The surface this binder covers is largely hydrophobic: leucine and aromatic side chains from the target's helices lie beside loops bearing prolines, more nonpolar groups and a few lysines. The target is a glyoxylase-like metal-dependent hydrolase (beta-lactamase superfamily II) from Actinomycetota, and the binder is a three-helix miniprotein of 66 residues.

Target sequence: MRQLAEGVFQLLGRPPHFMNAYLVDDVLVDAGTPAAGRRIVAQLRGRELAAHVVTHAHPDHFGSSHVVCEEFGIPLWAGADDAAAIETATPVPAAGWLPGLLAKGKMPPPHPVARRLVEGDQVGSFVVLDVPGHSPGHIALWRESDRTLLCGDVFFRLPKVSAPWNFLTFDVVRNHQAMRRLAALRPALVLFGHGKPLRDPDHLARVAAALPTPAGAE

Starting binder: MKFKGMSAKDVTKFMARTYASKNGDAAMEFAFAFFKSFFEFFDDDVFDDSYEDIERFFKAFLKDIK

A model of the two together, with the target as the first chain:
């Protein structure tokens, strides 16, 4: 694992920075695809973990959650409006045709969600921000003391920082609002679901400023 | 663009090259890994029977990567 901030580590992946998982104090954040399970378990072996949290209910974020929670005997936590999809291993809404296609695929194993996280809840030294858009129950993790943000897929960095692709996104207008909210924090460190760490506190604001002007609220 | 008769590997390469053409050659490794993972999500027979959905996926992808 690579240390990025106080108590914050990025797990190694293949390729690097592709489908990111983080250790935040004693909490695993995200779990990649099902293929990532052995790599995640190997990097965490010998550590005392309190919980596993996912930023949202997409198969490339909770793909190994069942395997990891079983291996370490730890609870799974998720945003309240994504919890049912994880518990039933069913696709969350996106473009109208996409959930039907994903349902034909190899969905990750279901797993009980022990805590349904809401705005203001604590995950280690971080505060949960409820940032629906990319998925109905998408969460971010924010630490004020060093202005570290784990944004999940509210932003992509592939390799440019951008909105997540619209066809993957439950509510594009709400995700743009989430992007504006997170950009306003001017985070000193941004950690993505996909992409390299960002240490320019004004970069998210420049990306958010280029978004379409809202035609109406939400 | 029609994908009928193309393997998942060939579709992956085509979509990754398309992404890199708009985002620079440095984006190729991520794009290839992403589309490889996405299409490995499906068994080969599901992939072969879903070409209309894959074509919808590609059209939506092109719109979003402008």
């Amino acid at each position: 694992m690579r240390q990025l901030a106080e108590g914050v580590f990025q797990l190694l992946g293949r390729p690097p920075h592709f489908m990111n998982a983080y250790l935040v104090d004693d909490v695993l954040v995200d779990a990649g695809t099902p293929a990532a399970g052995r790599r995640i378990v190997a990097q965490l072996r010998g550590r005392e973990l309190a919980a596993h949290v996912v930023t949202h209910a997409h198969p490339d974020h909770f793909g190994s959650s069942h395997v990891v929670c079983e291996e370490f005997g730890i609870p799974l936590w998720a945003g309240a409006d994504d919890a049912a999809a994880i518990e039933t291993a069913t696709p969350v809404p996106a473009a109208g045709w996409l959930p039907g296609l994903l349902a034909k695929g190899k969905m990750p194993p279901p797993h009980p969600v022990a805590r349904r996280l809401v705005e203001g809840d604590q995950v280690g030294s971080f505060v949960v921000l409820d940032v629906p858009g990319h998925s109905p129950g998408h969460i971010a993790l924010w630490r004020e003391s060093d202005r570290t943000l784990l944004c999940g897929d509210v932003f992509f960095r592939l390799p440019k920082v951008s909105a997540p692709w619209n066809f993957l996104t439950f509510d594009v207008v709400r995700n743009h609002q989430a992007m504006r909210r997170l950009a306003a924090l001017r985070p000193a460190l941004v950690l993505f679901g996909h992409g390299k760490p960002l240490r320019d506190p004004d970069h998210l604001a420049r990306v958010a400023a280029a978004l379409p002007t809202p035609a109406g609220a939400e | 663009m029609k994908f009928k008769g193309m393997s998942a590997k060939d579709v992956t390469k085509f979509m990754a090259r398309t992404y890199a053409s708009k985002n620079g050659d440095a984006a190729m490794e991520f794009a290839f890994a992403f589309f490889k993972s996405f299409f490995e999500f499906f068994d080969d027979d599901v992939f072969d029977d879903s070409y209309e959905d894959i074509e919808r996926f590609f059209k939506a992808f092109l719109k979003d990567i402008k």

Every structure here is predicted, and every statement about binding is inferred from those models without measurement.

## Positions 14 and 33

We begin with F to V at position 14 and A to L at position 33. The binder's F14 has no steady target contact, while A33, in helix 2, rests on target P15 and F18. Is predicted binding increased, decreased or unchanged?

Decreased, so we keep the starting design. L33 meets the same partners, but binder E29 loses target P15, and binder F30 loses target H17. Leucine may crowd the site, or valine may weaken the binder's fold.

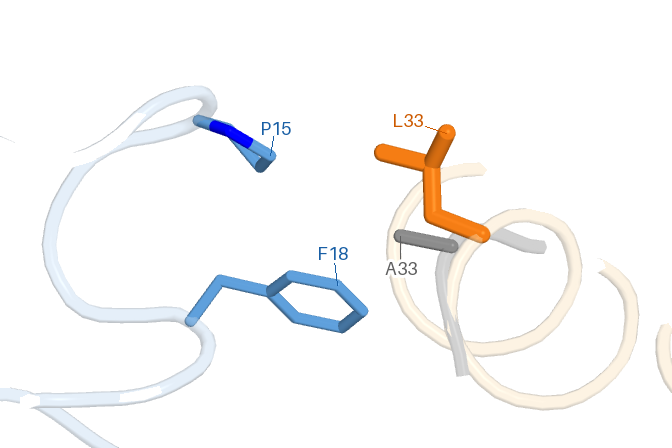
A to L at position 33, with the old side chain gray, the new one orange, and target P15 and F18 blue. Here and below, any dashes link polar atoms that lie close in one sampled model; the discussion ignores those that don't recur across predictions.

## Position 23

The binder's N23, in helix 1, has no steady partner on the target. Is N to Q at position 23 harmful or helpful?

Neither, apparently: predicted binding is about the same, and the starting design stays. Q23 finds no steady partner either, which probably explains why the extra length matters little.

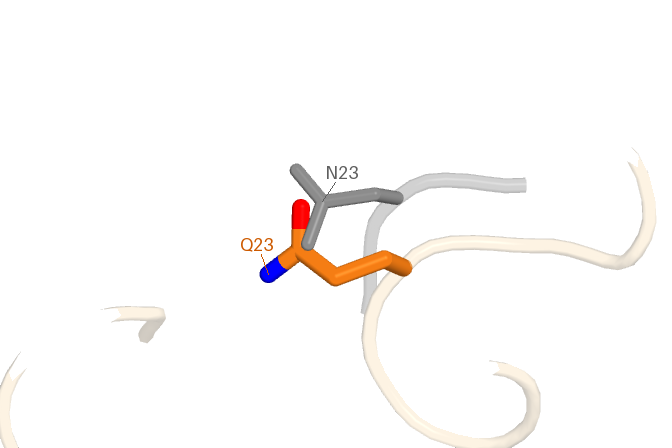
N to Q at position 23, with no target residue near enough to draw.

## Positions 37 and 46

Binder S37 lies against target F18, and V46, in helix 3, against target K104. Is S to V at position 37, with V to L at position 46, deleterious to binding?

Yes, it is predicted to be, and we discard it. V37 adds target M19 and L46 keeps K104, but contacts with target P15, L158 and P159 drop away elsewhere. Perhaps the added bulk shifts the binder.

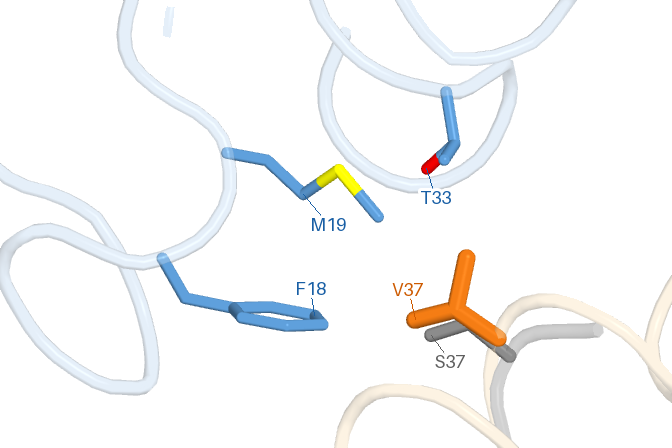
S to V at position 37, beside target F18, M19 and T33.

## Position 64

The binder's D64, in helix 3, touches target W165 and N166 and hydrogen-bonds to the backbone of N166 and F167. Does D to Y at position 64 enhance binding?

No, it reduces predicted binding, so aspartate stays. Y64 touches only target N166, without the hydrogen bonds. A compact carboxylate probably suits those backbone groups better than a large ring does.

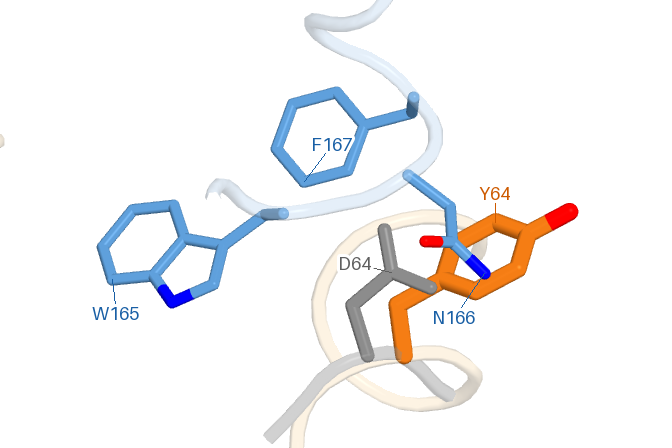
D to Y at position 64, beside target W165, N166 and F167.

## Position 43

In the binder's loop after helix 2, D43 forms a salt bridge with target K106. With D to W at position 43, does binding rise, fall or hold?

It falls in the prediction, and we keep D43. Tryptophan finds no steady partner, and binder E40 loses its backbone hydrogen bond to K106, although binder F38 gains target L102. The charge pair likely helps anchor this loop.

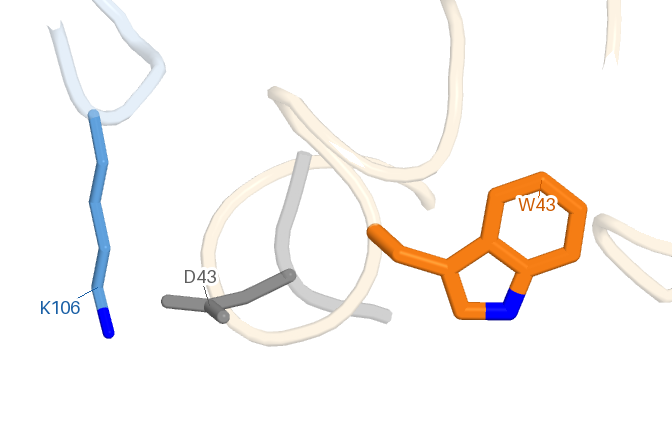
D to W at position 43, beside target K106.

## Positions 42 and 60

The binder's loop residue F42 sits against target L101, K104 and G105, and its A60 against target W97 and F167. Is F to E at position 42, with A to F at position 60, harmful or helpful?

Very harmful, by the prediction, and neither is kept. The binder can no longer be placed reliably, so we have no contacts to read. A charge beside leucine could be costly, as could a ring in alanine's space.

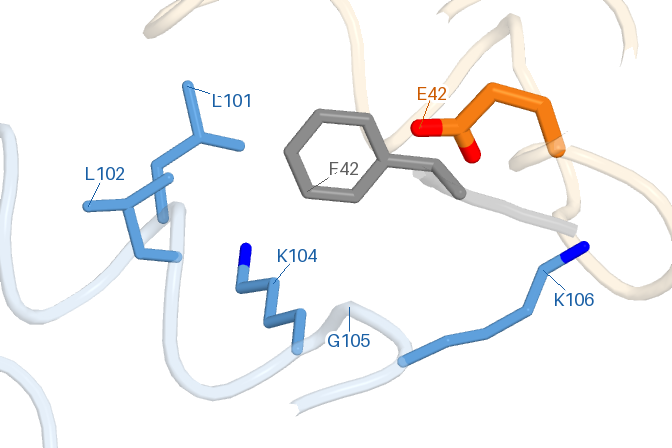
F to E at position 42, with the mutant laid onto the earlier design's pose near target L101, K104 and G105.

## Positions 50 and 57

In binder helix 3, S50 only grazes target L101 and K104, while F57 lies on target W97 and F167. Is S to N at position 50, with F to V at position 57, deleterious?

No, it is predicted to be advantageous, and this becomes the best design so far. N50 rests on L101 and hydrogen-bonds to K104, while V57 keeps both aromatic partners. Binder F34, F35 and F38 gain target L168, W165 and L102 respectively, though binder D53 loses its salt bridge to K104. The new hydrogen bond may help, or the smaller valine may let helix 2 settle closer.

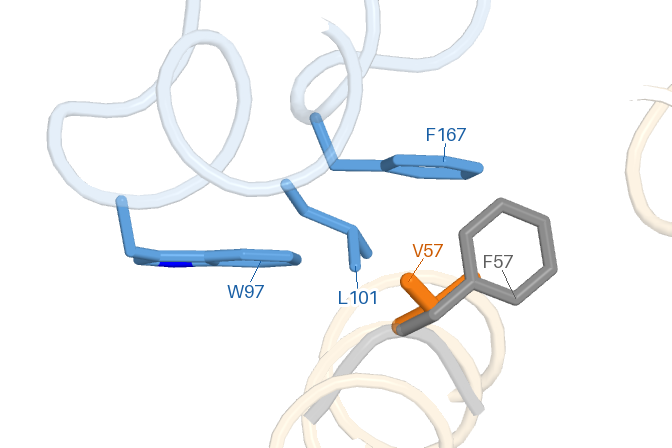
F to V at position 57, beside target W97, L101 and F167.

## Positions 34 and 37

Binder F34 now contacts target F18, W165 and L168, while S37 brushes target M19 and T33. Does F to L at position 34, with S to W at position 37, enhance binding?

No, predicted binding is essentially unaltered, and we leave both behind. L34 gives up L168, while W37 lies against target M19, T33 and P59. Gain and loss may cancel.

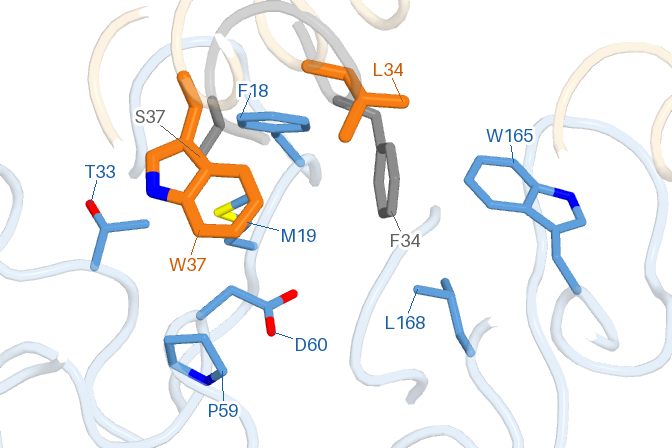
F to L at position 34 and S to W at position 37, among target F18, M19, T33, P59, W165 and L168.

## Positions 23 and 27

Binder N23 scarcely reaches target K160, and A27, in helix 2, rests on target P159. Take N to Q at position 23 with A to G at position 27: is binding increased, decreased or unchanged?

Increased, the model predicts, and both are carried forward. Q23 still only grazes K160, and G27 skims target L158 and P159, so the contacts do not explain the gain. Glutamine alone is neutral in the starting design, which hints at the glycine without isolating it here.

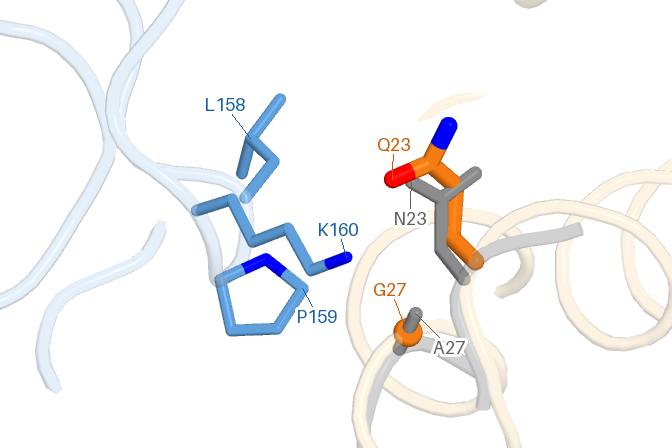
A to G at position 27 and N to Q at position 23, beside target L158, P159 and K160.

## Positions 35 and 53

Binder F35 leans on target W165, and D53 on target L101. Is F to Y at position 35, with D to E at position 53, harmful or helpful?

Apparently very harmful to predicted binding, so both are dropped. No reliable bound arrangement emerges, conservative though the substitutions look. Burying tyrosine's hydroxyl could be costly, but we cannot separate that from lengthening the acid.

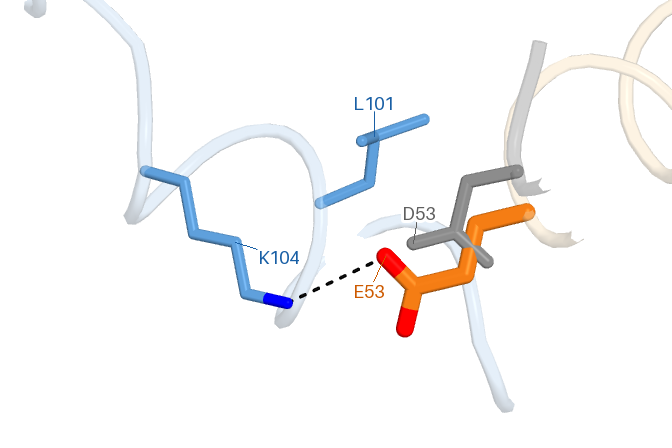
D to E at position 53, beside target L101 and K104.

## Positions 50 and 56

Binder N50 touches target L101 and K104, hydrogen-bonding to the lysine, and R56 lies on target W97. Is N to L at position 50, with R to N at position 56, deleterious?

Yes, in the prediction, and the best design so far stands. Both positions keep their partners, but leucine cannot make the hydrogen bond, and the return of binder D53's salt bridge to K104 seems not to compensate. Asparagine may also cover W97 less well than arginine does.

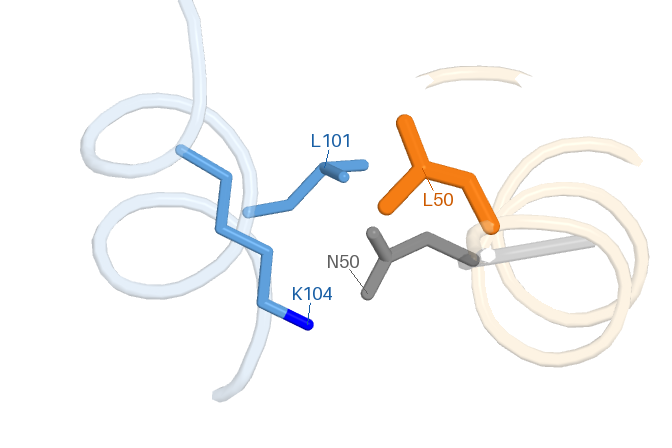
N to L at position 50, beside target L101 and K104.

## Positions 27 and 37

Binder G27 makes only glancing contact with target L158 and P159, as S37 does with target M19 and T33. Does G to F at position 27, with S to V at position 37, enhance binding?

No, it greatly reduces predicted binding, and we keep neither. F27 presses on P159 and V37 on M19 and T33, yet binder F30 loses P159 and binder E40 loses its backbone hydrogen bond to target K106. Larger side chains may gain local contact while prying the rest away.

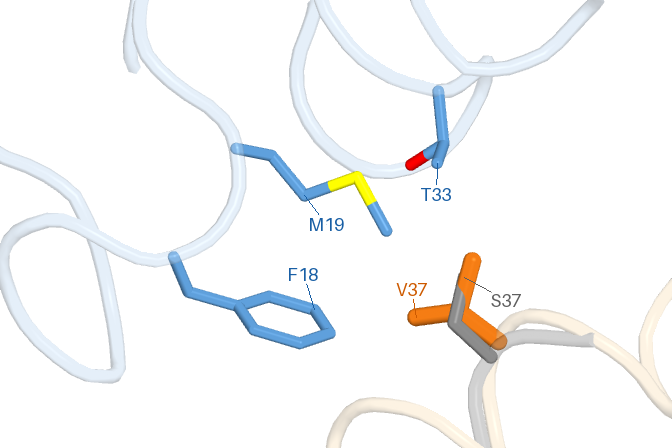
S to V at position 37, near target F18, M19 and T33.

## Position 30

The binder's F30, in helix 2, lies across target L158 and P159. Does F to A at position 30 raise binding, lower it or leave it unchanged?

It raises predicted binding, giving a new best design so far. A30 keeps L158 and lets go of P159, with no gains elsewhere. This substitution stands alone, so it earns the credit. New contacts cannot be the reason, but a small side chain may fit more easily against this target loop.

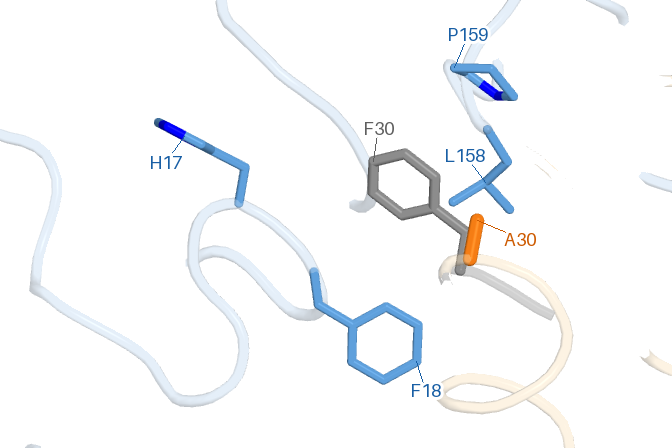
F to A at position 30, beside target H17, F18, L158 and P159.

## Positions 26 and 34

Binder A26 touches target P159, and F34 sits among target F18, W165 and L168. Is A to I at position 26, with F to M at position 34, harmful or helpful?

Very harmful, the prediction suggests, and we discard the mutant. I26 hardly reaches P159, M34 loses L168, and binder Y19 and A30 both leave target L158. Isoleucine may crowd the loop, or flexible methionine may replace the ring poorly.

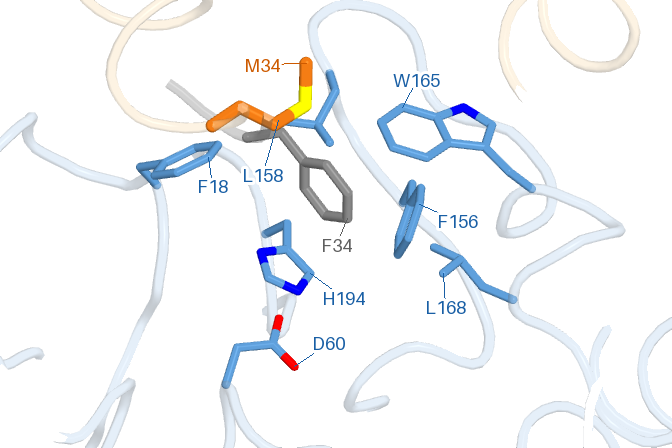
F to M at position 34, among target residues including F18, L158, W165 and L168.

## Positions 41 and 64

Binder F41 nestles among target P59, L102, G105, K106 and M107, with a backbone hydrogen bond to K106. Binder D64 touches target W165 and bonds to the backbone of N166 and F167. Is F to W at position 41, with D to E at position 64, deleterious?

Yes, severely so in the prediction, and neither is kept. W41 adds target P108 and a hydrogen bond to L102's backbone. E64 touches F167 but loses the hydrogen bond to it, and binder A26, A30 and F35 lose target P159, L158 and F167 respectively. Either enlargement could upset an already close fit.

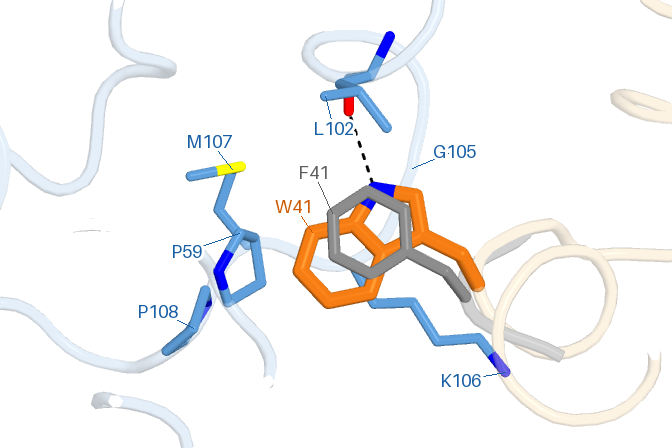
F to W at position 41, among target P59, L102, G105, K106, M107 and P108.

## What this target asks of a binder

The best design overall carries N to Q at position 23, A to G at position 27, F to A at position 30, S to N at position 50 and F to V at position 57. It is predicted to bind far better than the start, with a confidently modelled interface.

Its sequence: MKFKGMSAKDVTKFMARTYASKQGDAGMEAAFAFFKSFFEFFDDDVFDDNYEDIERVFKAFLKDIK

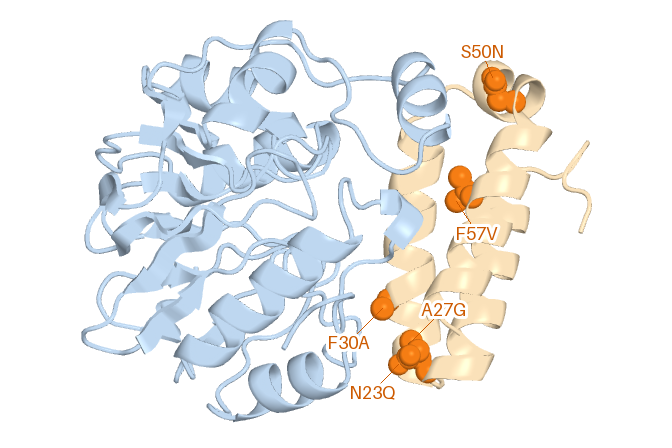
The whole final complex, with the target pale blue, the binder pale orange and the side chains that differ from the start as orange spheres.

The predictions favor a hydrophobic, largely aromatic face. Binder Y19, F34, F35 and F61 gather around target W165, while binder F41 and F42 cover the region around target L102, though none of these binder residues is varied alone. Polar anchors complete the interface: binder D43 pairs with target K106, binder D64 bonds to the target backbone at N166 and F167, and binder N50 bonds to target K104. The two aspartates have the clearest support, from single substitutions.

The predictions also favor small side chains facing target L158 and P159, most clearly alanine at binder position 30 and probably A26 and G27, while valine suffices at position 57. They disfavor replacing the anchoring aspartates with aromatics and, on the evidence of paired substitutions only, bulk at positions 26, 27 or 60, valine at 37 and a charge at 42. Extra contact at one position is no assurance of better predicted binding when contacts elsewhere give way.